Fitting an antibody to a charged helix and strand of KhpA

A protein surface rich in glutamate is comfortable in water, and a binder that covers it must replace the interactions it displaces. The site considered here, on the RNA-binding protein KhpA from a Candidatus Beckwithbacteria bacterium, sets an arginine among its acidic groups and spreads them over a helix and a neighbouring strand. The problem is to match this mixed charge pattern while fitting the shape beneath it.

The target sequence is: MQELLHYILEGIVDHPEDIEIRGNESEFGFINLEVKVNPEDMGKVIGKRGQTIGAIRKLLRVKAIKLGKRFQLTLLDEQQKD

The starting binder is an antibody Fv with the sequence: VH: QVQLVQSGAEVKKPGSSVKVSCKASGGFGSYTAISWVRQAPGQGLEWMGWILPKKGRTNYAQKFQGRVIITADESSNTAYMELNSLKSEDTAVYYCAKHQEPIIRGRELYLQGALGIWGQGTMVTVSS VL: DIVLTQTPLSLPVSLGDQASISCRSSQSLLHSDGNNYLHWYLQKPGQSPKLLIYKASNRASGVPDRFSGSGSGTDFTLKISRVEAEDLGVYFCSQSDEDGRQTFGAGTKLELK

The predicted pose of the binder on its target:
Amino acid sequence: MQELLHYILEGIVDHPEDIEIRGNESEFGFINLEVKVNPEDMGKVIGKRGQTIGAIRKLLRVKAIKLGKRFQLTLLDEQQKD
Amino acid sequence: QVQLVQSGAEVKKPGSSVKVSCKASGGFGSYTAISWVRQAPGQGLEWMGWILPKKGRTNYAQKFQGRVIITADESSNTAYMELNSLKSEDTAVYYCAKHQEPIIRGRELYLQGALGIWGQGTMVTVSS
Amino acid sequence: DIVLTQTPLSLPVSLGDQASISCRSSQSLLHSDGNNYLHWYLQKPGQSPKLLIYKASNRASGVPDRFSGSGSGTDFTLKISRVEAEDLGVYFCSQSDEDGRQTFGAGTKLELK
Repeated sequence: MQELLHYILEGIVDHPEDIEIRGNESEFGFINLEVKVNPEDMGKVIGKRGQTIGAIRKLLRVKAIKLGKRFQLTLLDEQQKD
Repeated sequence: QVQLVQSGAEVKKPGSSVKVSCKASGGFGSYTAISWVRQAPGQGLEWMGWILPKKGRTNYAQKFQGRVIITADESSNTAYMELNSLKSEDTAVYYCAKHQEPIIRGRELYLQGALGIWGQGTMVTVSS
Repeated sequence: DIVLTQTPLSLPVSLGDQASISCRSSQSLLHSDGNNYLHWYLQKPGQSPKLLIYKASNRASGVPDRFSGSGSGTDFTLKISRVEAEDLGVYFCSQSDEDGRQTFGAGTKLELK
């Protein structure tokens, strides 16, 4: 899960050195993925109307099904610290 | 869901080697890390080293550098720990344990997580 | 090198007691990401260690809420609000570093009076 996400993000961001991915598996095979990118790359990762992040979630869902797992993807934004 | 199943107990003579196996049910993920930890009878826990099976990277505790070899076979989903030049002080239960998921920063992996899943242990007895 | 000192080494209790175990680190375990990389394990008689608490205060999956971890920097505590028979065994604190290296305390044996 994390490797696929990392590979995709490296291909679309301008600041790959600022990518941070944390993953935890909870009970019943649920995977919580938290992602941080450079603020300048947030728009690239989200895409217009969320199309890019939606595509990323779809690809991750296919991988998760193959592994028999469920997941949640959270894109962390410093402006959303409330 | 991941279980770690280790090979059976072994009795060895001083000067010989032992190779303990650890099979991961469900296989290795690309960022899975497996540590080896031993426990002498009535003693505490001693970390020996880790392997990233899919990356081919290892890290050894200074005390075991030069005597321990940690390997993995991706096709069988099995990690191995080989300890050479056995002494009576090496009599212990040897555990494999899976790290919690790593932190990824840029191109680097940080294995700061706890040891979340442990094998059942393998008793290795070294006696004349 | 980081040294973890556990106290007490033996803790006799009656069932239903509150128990408290201390772990002191020779160096701060507080990382720049705001987490303390100190963990707690329970090894029941004849069993492998099992993770109870990770990063000072987070309970691992399936761990009852009578277990709680606290502390920061160099001083950490594991508390059991009501000791049950299944809680008996040896408790180890542990630290992990960025290279994945692990260090363990000497253990605290929780046993019946």

All structures here are computed, as is every judgement that a change helps, harms or preserves binding, and nothing is measured. Binder residues carry the prefix H: for the heavy chain or L: for the light chain, and residues without a prefix belong to the target. Numbering runs sequentially along each chain and follows no antibody scheme.

The starting design, our first running best, relies mainly on its third heavy-chain loop, CDR-H3. H:Ile104 and H:Gly106 form main-chain hydrogen bonds with Ile21 and Ile19, H:Ile103 rests against Arg22, and H:Arg105 pairs with Glu20. H:Ser30 and H:Tyr31 of CDR-H1 meet the helix, while L:Asp33 of CDR-L1 forms a salt bridge with Arg22.

In step 1, if H:Y31N + H:I104R is introduced, binding is predicted to weaken greatly. H:Tyr31 lies against Gln2 and Glu3 and hydrogen-bonds to His6, while H:Ile104 nestles among Gln2, His6 and Ile21. The variant cannot be placed reliably on the target. Removing the ring and putting a charge beside Ile21 could each be costly, but their effects cannot be separated.

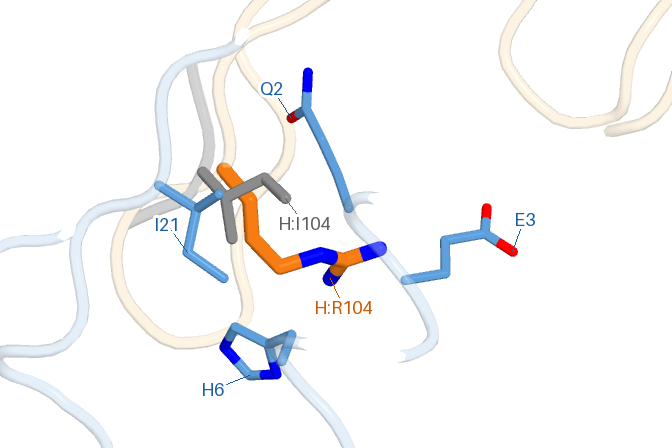
H:I104R is shown near Gln2, Glu3, His6 and Ile21, with the old side chain in gray, the new one in orange and target residues in blue. These views use one predicted model apiece and draw its polar contacts as dashes; some don't hold up in repeat predictions, and the text doesn't count them.

In step 2, due to H:I104F, the modelled interaction is severely undermined. Phenylalanine keeps the position nonpolar, yet no dependable binding arrangement emerges. Perhaps the loop, with its present sequence and placement, cannot seat a rigid ring beside Gln2 and His6 while keeping its main-chain bond to Ile21.

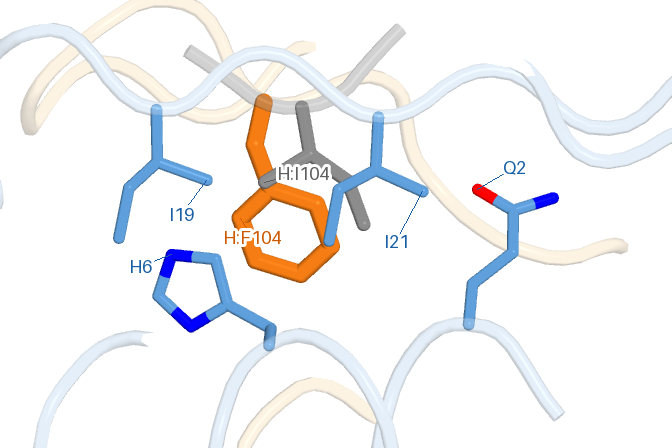
H:I104F is shown with Gln2, His6, Ile19 and Ile21.

According to the prediction for step 3, the H:S30Q + H:K55R + H:R107W variant binds far worse than the running best. H:Ser30 hydrogen-bonds to Glu3, H:Lys55 in CDR-H2 has no lasting contact, and H:Arg107 in CDR-H3 only grazes Glu10. Each replacement is bulkier, so crowding is possible, but the variant's position is too uncertain to single out a cause.

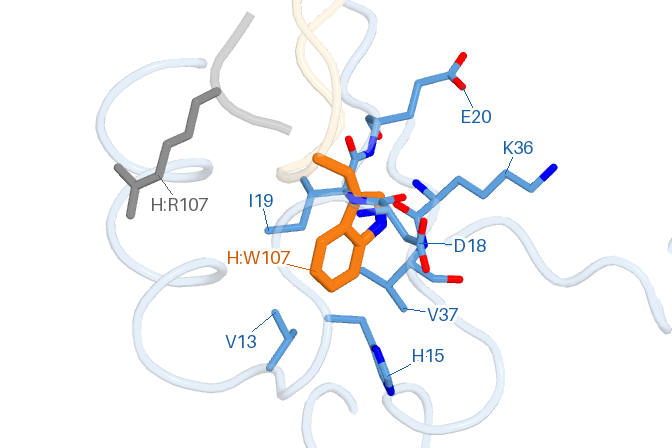
H:R107W is shown near His15, Asp18, Ile19 and Glu20, with the variant laid onto the earlier design's pose.

Relative to the running best, H:R105Y in step 4 greatly weakens the predicted association. H:Arg105 both lies along Glu20 and forms a salt bridge with it, although the like charge of Arg22 is close by. Tyrosine removes the attraction and the repulsion together, and the model finds no convincing complex. The attraction appears to be worth more.

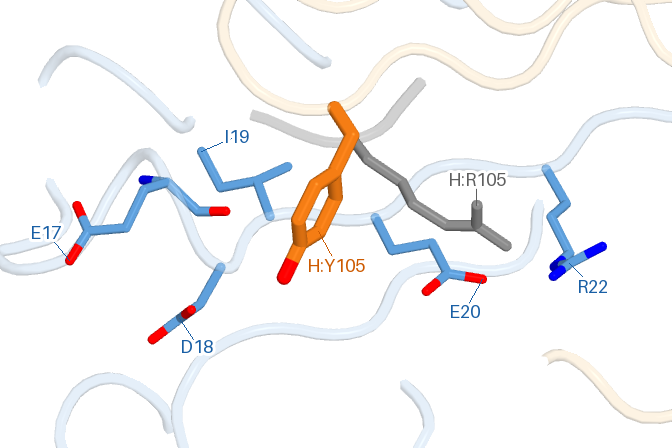
H:R105Y is shown near Asp18, Glu20 and Arg22, with the variant laid onto the earlier design's pose.

Step 5 compares H:R105H + H:R107Y with the running best, and the computed outcome is strongly negative for binding. No trustworthy structure results. Histidine is shorter than arginine and mostly uncharged at neutral pH, so it is probably a poor partner for Glu20. The tyrosine also removes a positive charge near Glu10, which may add to the loss.

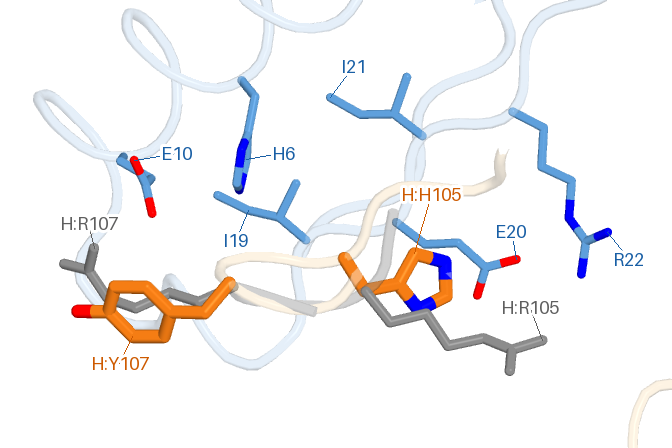
H:R105H + H:R107Y is shown near His6, Glu10, Glu20 and Arg22, with the variant laid onto the earlier design's pose.

If H:R105V is introduced, as in step 6, binding is expected to fall sharply. Valine is short, branched and neutral, with no means of pairing with Glu20, and the binder again lacks a settled position. Since a small side chain fares as poorly as an aromatic one, the likely cause is the loss of arginine's charge and reach.

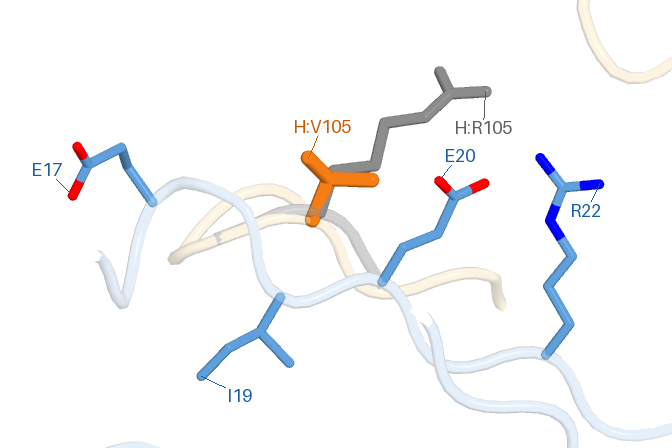
H:R105V is shown with Glu17, Ile19, Glu20 and Arg22.

In step 7, due to H:I103M + H:G106N + L:D33I, the predicted interaction is badly undermined. The changes alter the packing against Arg22, remove its salt bridge, and replace a glycine whose backbone bonds to His6 and Ile19. Glycine permits turns that other residues find difficult, so asparagine may strain the loop. Without a reliable complex, this remains one possibility among several.

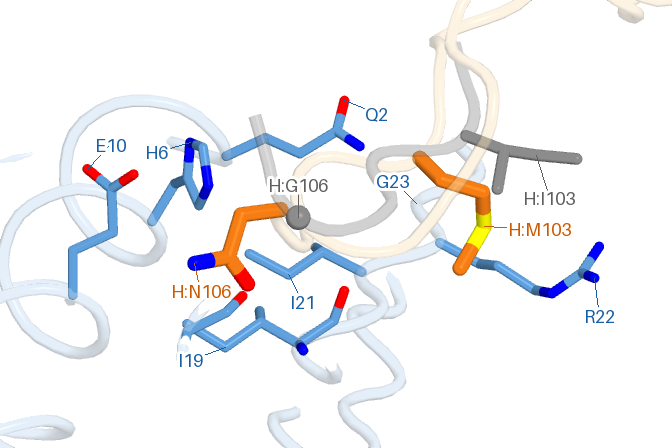
H:G106N + H:I103M is shown near His6, Ile19, Ile21 and Arg22, with the variant laid onto the earlier design's pose.

According to the prediction for step 8, the H:R105Q + L:D33L + L:S61T variant binds much worse than the running best. Its placement is unresolved. Glutamine can donate hydrogen bonds but cannot preserve the ion pair with Glu20, just as leucine cannot preserve the one with Arg22. L:Ser61 in CDR-L2 merely brushes Glu27, making its replacement a less likely cause.

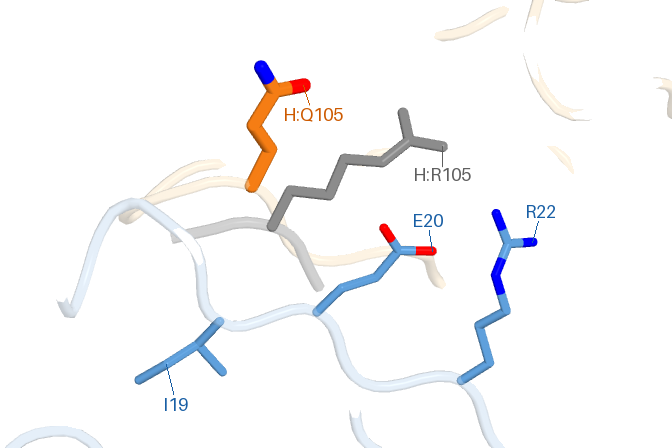
H:R105Q is shown near Ile19, Glu20 and Arg22, with the variant laid onto the earlier design's pose.

Relative to the running best, H:R105Y + H:G106N + L:S61N in step 9 sharply weakens the computed association. The variant gives up the salt bridge to Glu20 and the glycine beside Ile19, and has no clear binding mode. H:R105Y alone suffices for such a loss in step 4, so we learn little about either asparagine.

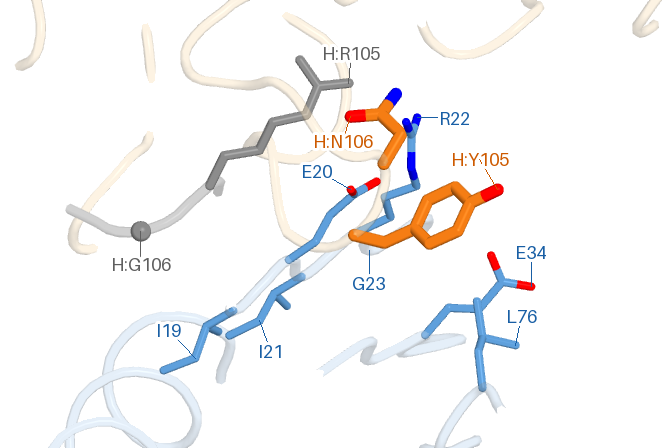
H:R105Y + H:G106N is shown near Ile19, Glu20, Ile21 and Arg22, with the variant laid onto the earlier design's pose.

Step 10 compares L:S61G with the running best, and the computed outcome is essentially flat for binding. Glycine skims Glu27 just as serine does, suggesting that the hydroxyl contributes little at this edge of the interface. The starting design remains the running best.

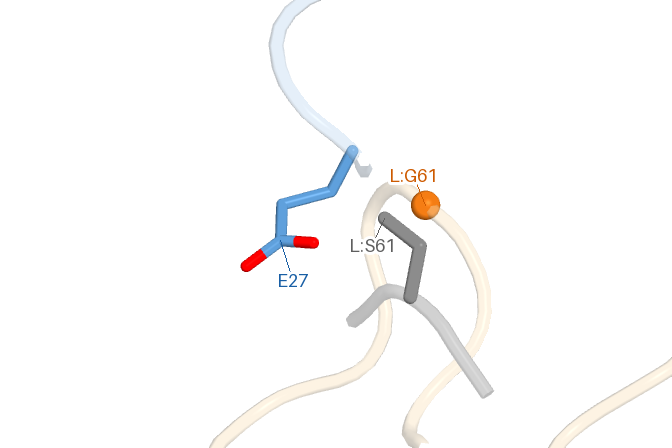
L:S61G is shown with Glu27.

If H:I103L is introduced in step 11, binding is predicted to improve. Leucine rests against Arg22 as isoleucine does, but the binder shifts on the target. H:Glu101 gains a main-chain hydrogen bond with Gly23 and contact with Asn24, and H:Val2 gains a main-chain bond with Glu27, while H:Tyr31 loses its bond to His6. Leucine branches one carbon farther from the backbone than isoleucine, which may let the loop settle more fully along the strand. The change is carried forward.

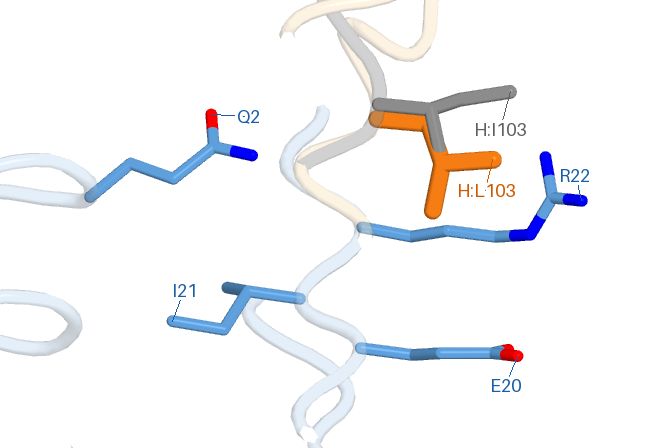
H:I103L is shown with Gln2, Glu20, Ile21 and Arg22.

In step 12, due to H:G29S + H:R105I, the modelled interaction is heavily undermined. H:Gly29 in CDR-H1 makes no persistent contact, whereas H:Arg105 still pairs with Glu20 after the shift. The variant yields no credible complex. Loss of that salt bridge would agree with the earlier replacements of this arginine, although an effect of serine on loop shape cannot be excluded.

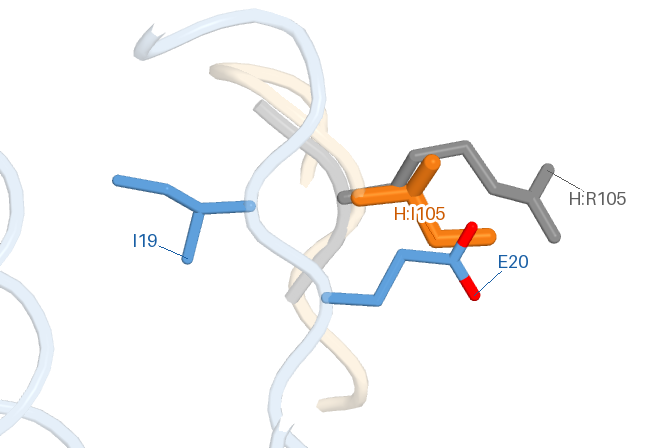
H:R105I is shown with Ile19 and Glu20.

According to the prediction for step 13, the H:P102W + H:I104F variant binds better than the running best. H:Pro102 engages Gln2 and Gly23 through backbone hydrogen bonds. Tryptophan keeps the Gly23 bond and spreads its ring against Gln2, Ile21, Gly23 and Leu33. H:Phe104 retains the main-chain bond with Ile21 but lacks isoleucine's packing against Gln2 and His6. Also lost are the contact of H:Tyr31 with Glu3 and the backbone bonds of H:Glu101 to Gly23 and H:Gly106 to His6.

The surface covered by tryptophan plausibly outweighs these losses, although neither change is tested alone in this background. Notice that H:I104F is very damaging in step 2 but acceptable alongside H:Trp102 and H:Leu103, so a residue's value appears to depend on its neighbours. Both changes join the running best.

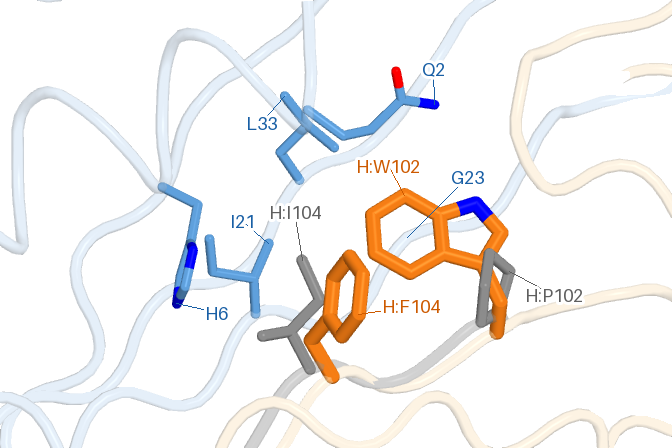
H:P102W + H:I104F is shown with Gln2, His6, Ile21, Gly23 and Leu33.

Relative to the running best, H:K55Y + H:L103W in step 14 greatly weakens the predicted association. H:Lys55 by now forms a salt bridge with Glu3, which tyrosine exchanges for a hydrogen bond. Tryptophan, like leucine, lies against Arg22. H:Tyr31 regains contact with Glu3, and H:Gly106 regains backbone bonds to His6 and Ile19. Lost charge or added bulk may be responsible, but the contacts do not explain so large a decline.

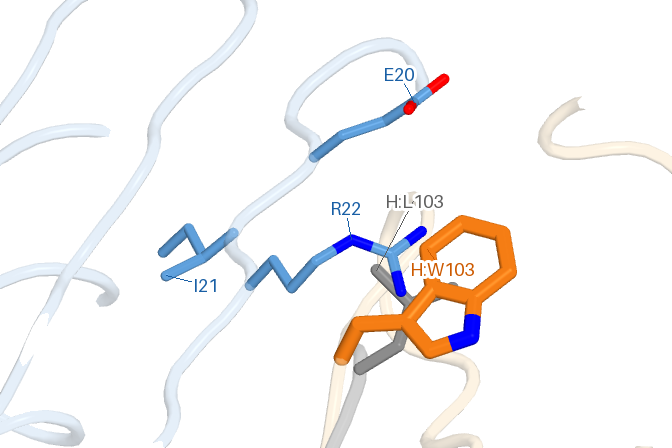
H:L103W is shown with Glu20, Ile21 and Arg22.

Step 15 compares H:K55R + H:K98N + L:D33G with the running best, and the computed outcome is strongly negative for binding. Salt bridges disappear between H:Lys55 and Glu3, H:Lys98 of CDR-H3 and Glu25, and L:Asp33 and Arg22. None of the replacements holds a stable contact, even the arginine, and H:Glu101 loses its packing against Asn24. H:Tyr31 and H:Gly106 recover the same contacts as in step 14, which apparently cannot offset the lost ion pairs.

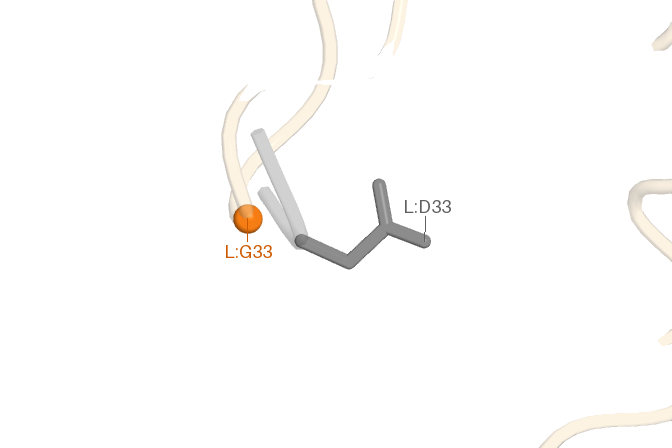
L:D33G is shown with the old binder laid onto the new pose and no target residue close enough to be drawn.

If H:Y31H + H:L109I + L:D33W is introduced in step 16, binding is expected to improve. L:Trp33 gives up the salt bridge with Arg22, but hydrogen-bonds to Glu20 and lies across Glu20, Arg22, Glu34, Val35, Lys36 and Leu76. Long charged side chains have nonpolar stems, and an indole ring can cover these while offering its NH to a carboxylate.

H:His31 trades tyrosine's contact with Gln2 for a hydrogen bond to Glu25, and H:Ile109 in CDR-H3 just reaches Gln2, where leucine has no steady partner. H:Trp102 leaves Ile21 and gains Asn24, Glu25 and Ile31, while H:Lys55 loses its bridge to Glu3 and H:Glu101 its packing against Asn24. The broad light-chain contact is a plausible contributor, but the gain belongs to the changes as a set, and all are kept.

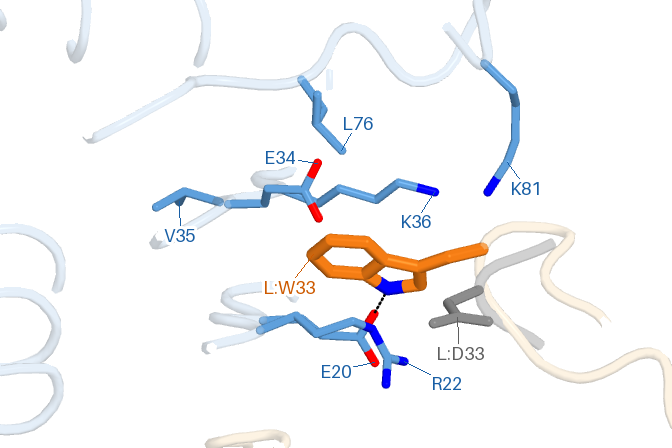
L:D33W is shown near Glu20, Arg22, Glu34, Val35, Lys36 and Leu76, with the old binder laid onto the new pose.

The best design overall is that of step 16, which carries H:Y31H + H:P102W + H:I103L + H:I104F + H:L109I + L:D33W. It is predicted to bind far better than the starting design, and its interface is modelled with confidence.

Its sequence is: VH: QVQLVQSGAEVKKPGSSVKVSCKASGGFGSHTAISWVRQAPGQGLEWMGWILPKKGRTNYAQKFQGRVIITADESSNTAYMELNSLKSEDTAVYYCAKHQEWLFRGREIYLQGALGIWGQGTMVTVSS VL: DIVLTQTPLSLPVSLGDQASISCRSSQSLLHSWGNNYLHWYLQKPGQSPKLLIYKASNRASGVPDRFSGSGSGTDFTLKISRVEAEDLGVYFCSQSDEDGRQTFGAGTKLELK

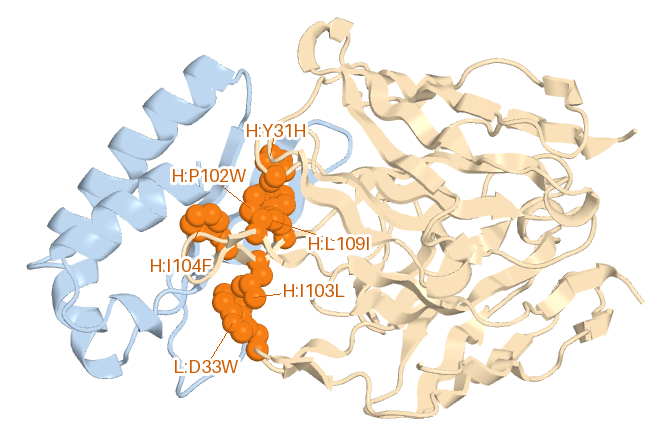
The whole final complex is shown with the target in pale blue, the binder in pale orange and side chains that differ from the start as orange spheres.

For this target, the predictions favor a CDR-H3 that pairs its backbone with the strand, joining H:Gln100 to Glu25, H:Trp102 to Gly23 and H:Phe104 to Ile21. The preferred side chains are a leucine at H:103 against Arg22, flanked by aromatic rings that reach toward the helix. They also favor complementary charges, with H:Arg105 at Glu20, H:Lys98 at Glu25, H:Arg107 at Glu10 and H:Glu101 at Arg22, although only H:Arg105 is tested by single changes. Around this core, the favored combination places a broad ring at L:33 over the strand side chains and a hydrogen-bonding residue at H:31 beside Glu25.

The predictions argue most clearly against a neutral residue at H:105, and against phenylalanine at H:104 in the otherwise unchanged loop. With less certainty, because the changes come in groups, they disfavor arginine at H:104, tryptophan at H:103, asparagine at H:106 and aromatic residues at H:107. Where a variant gives up salt bridges and still improves in predicted binding, it gains broad packing and new hydrogen bonds in return.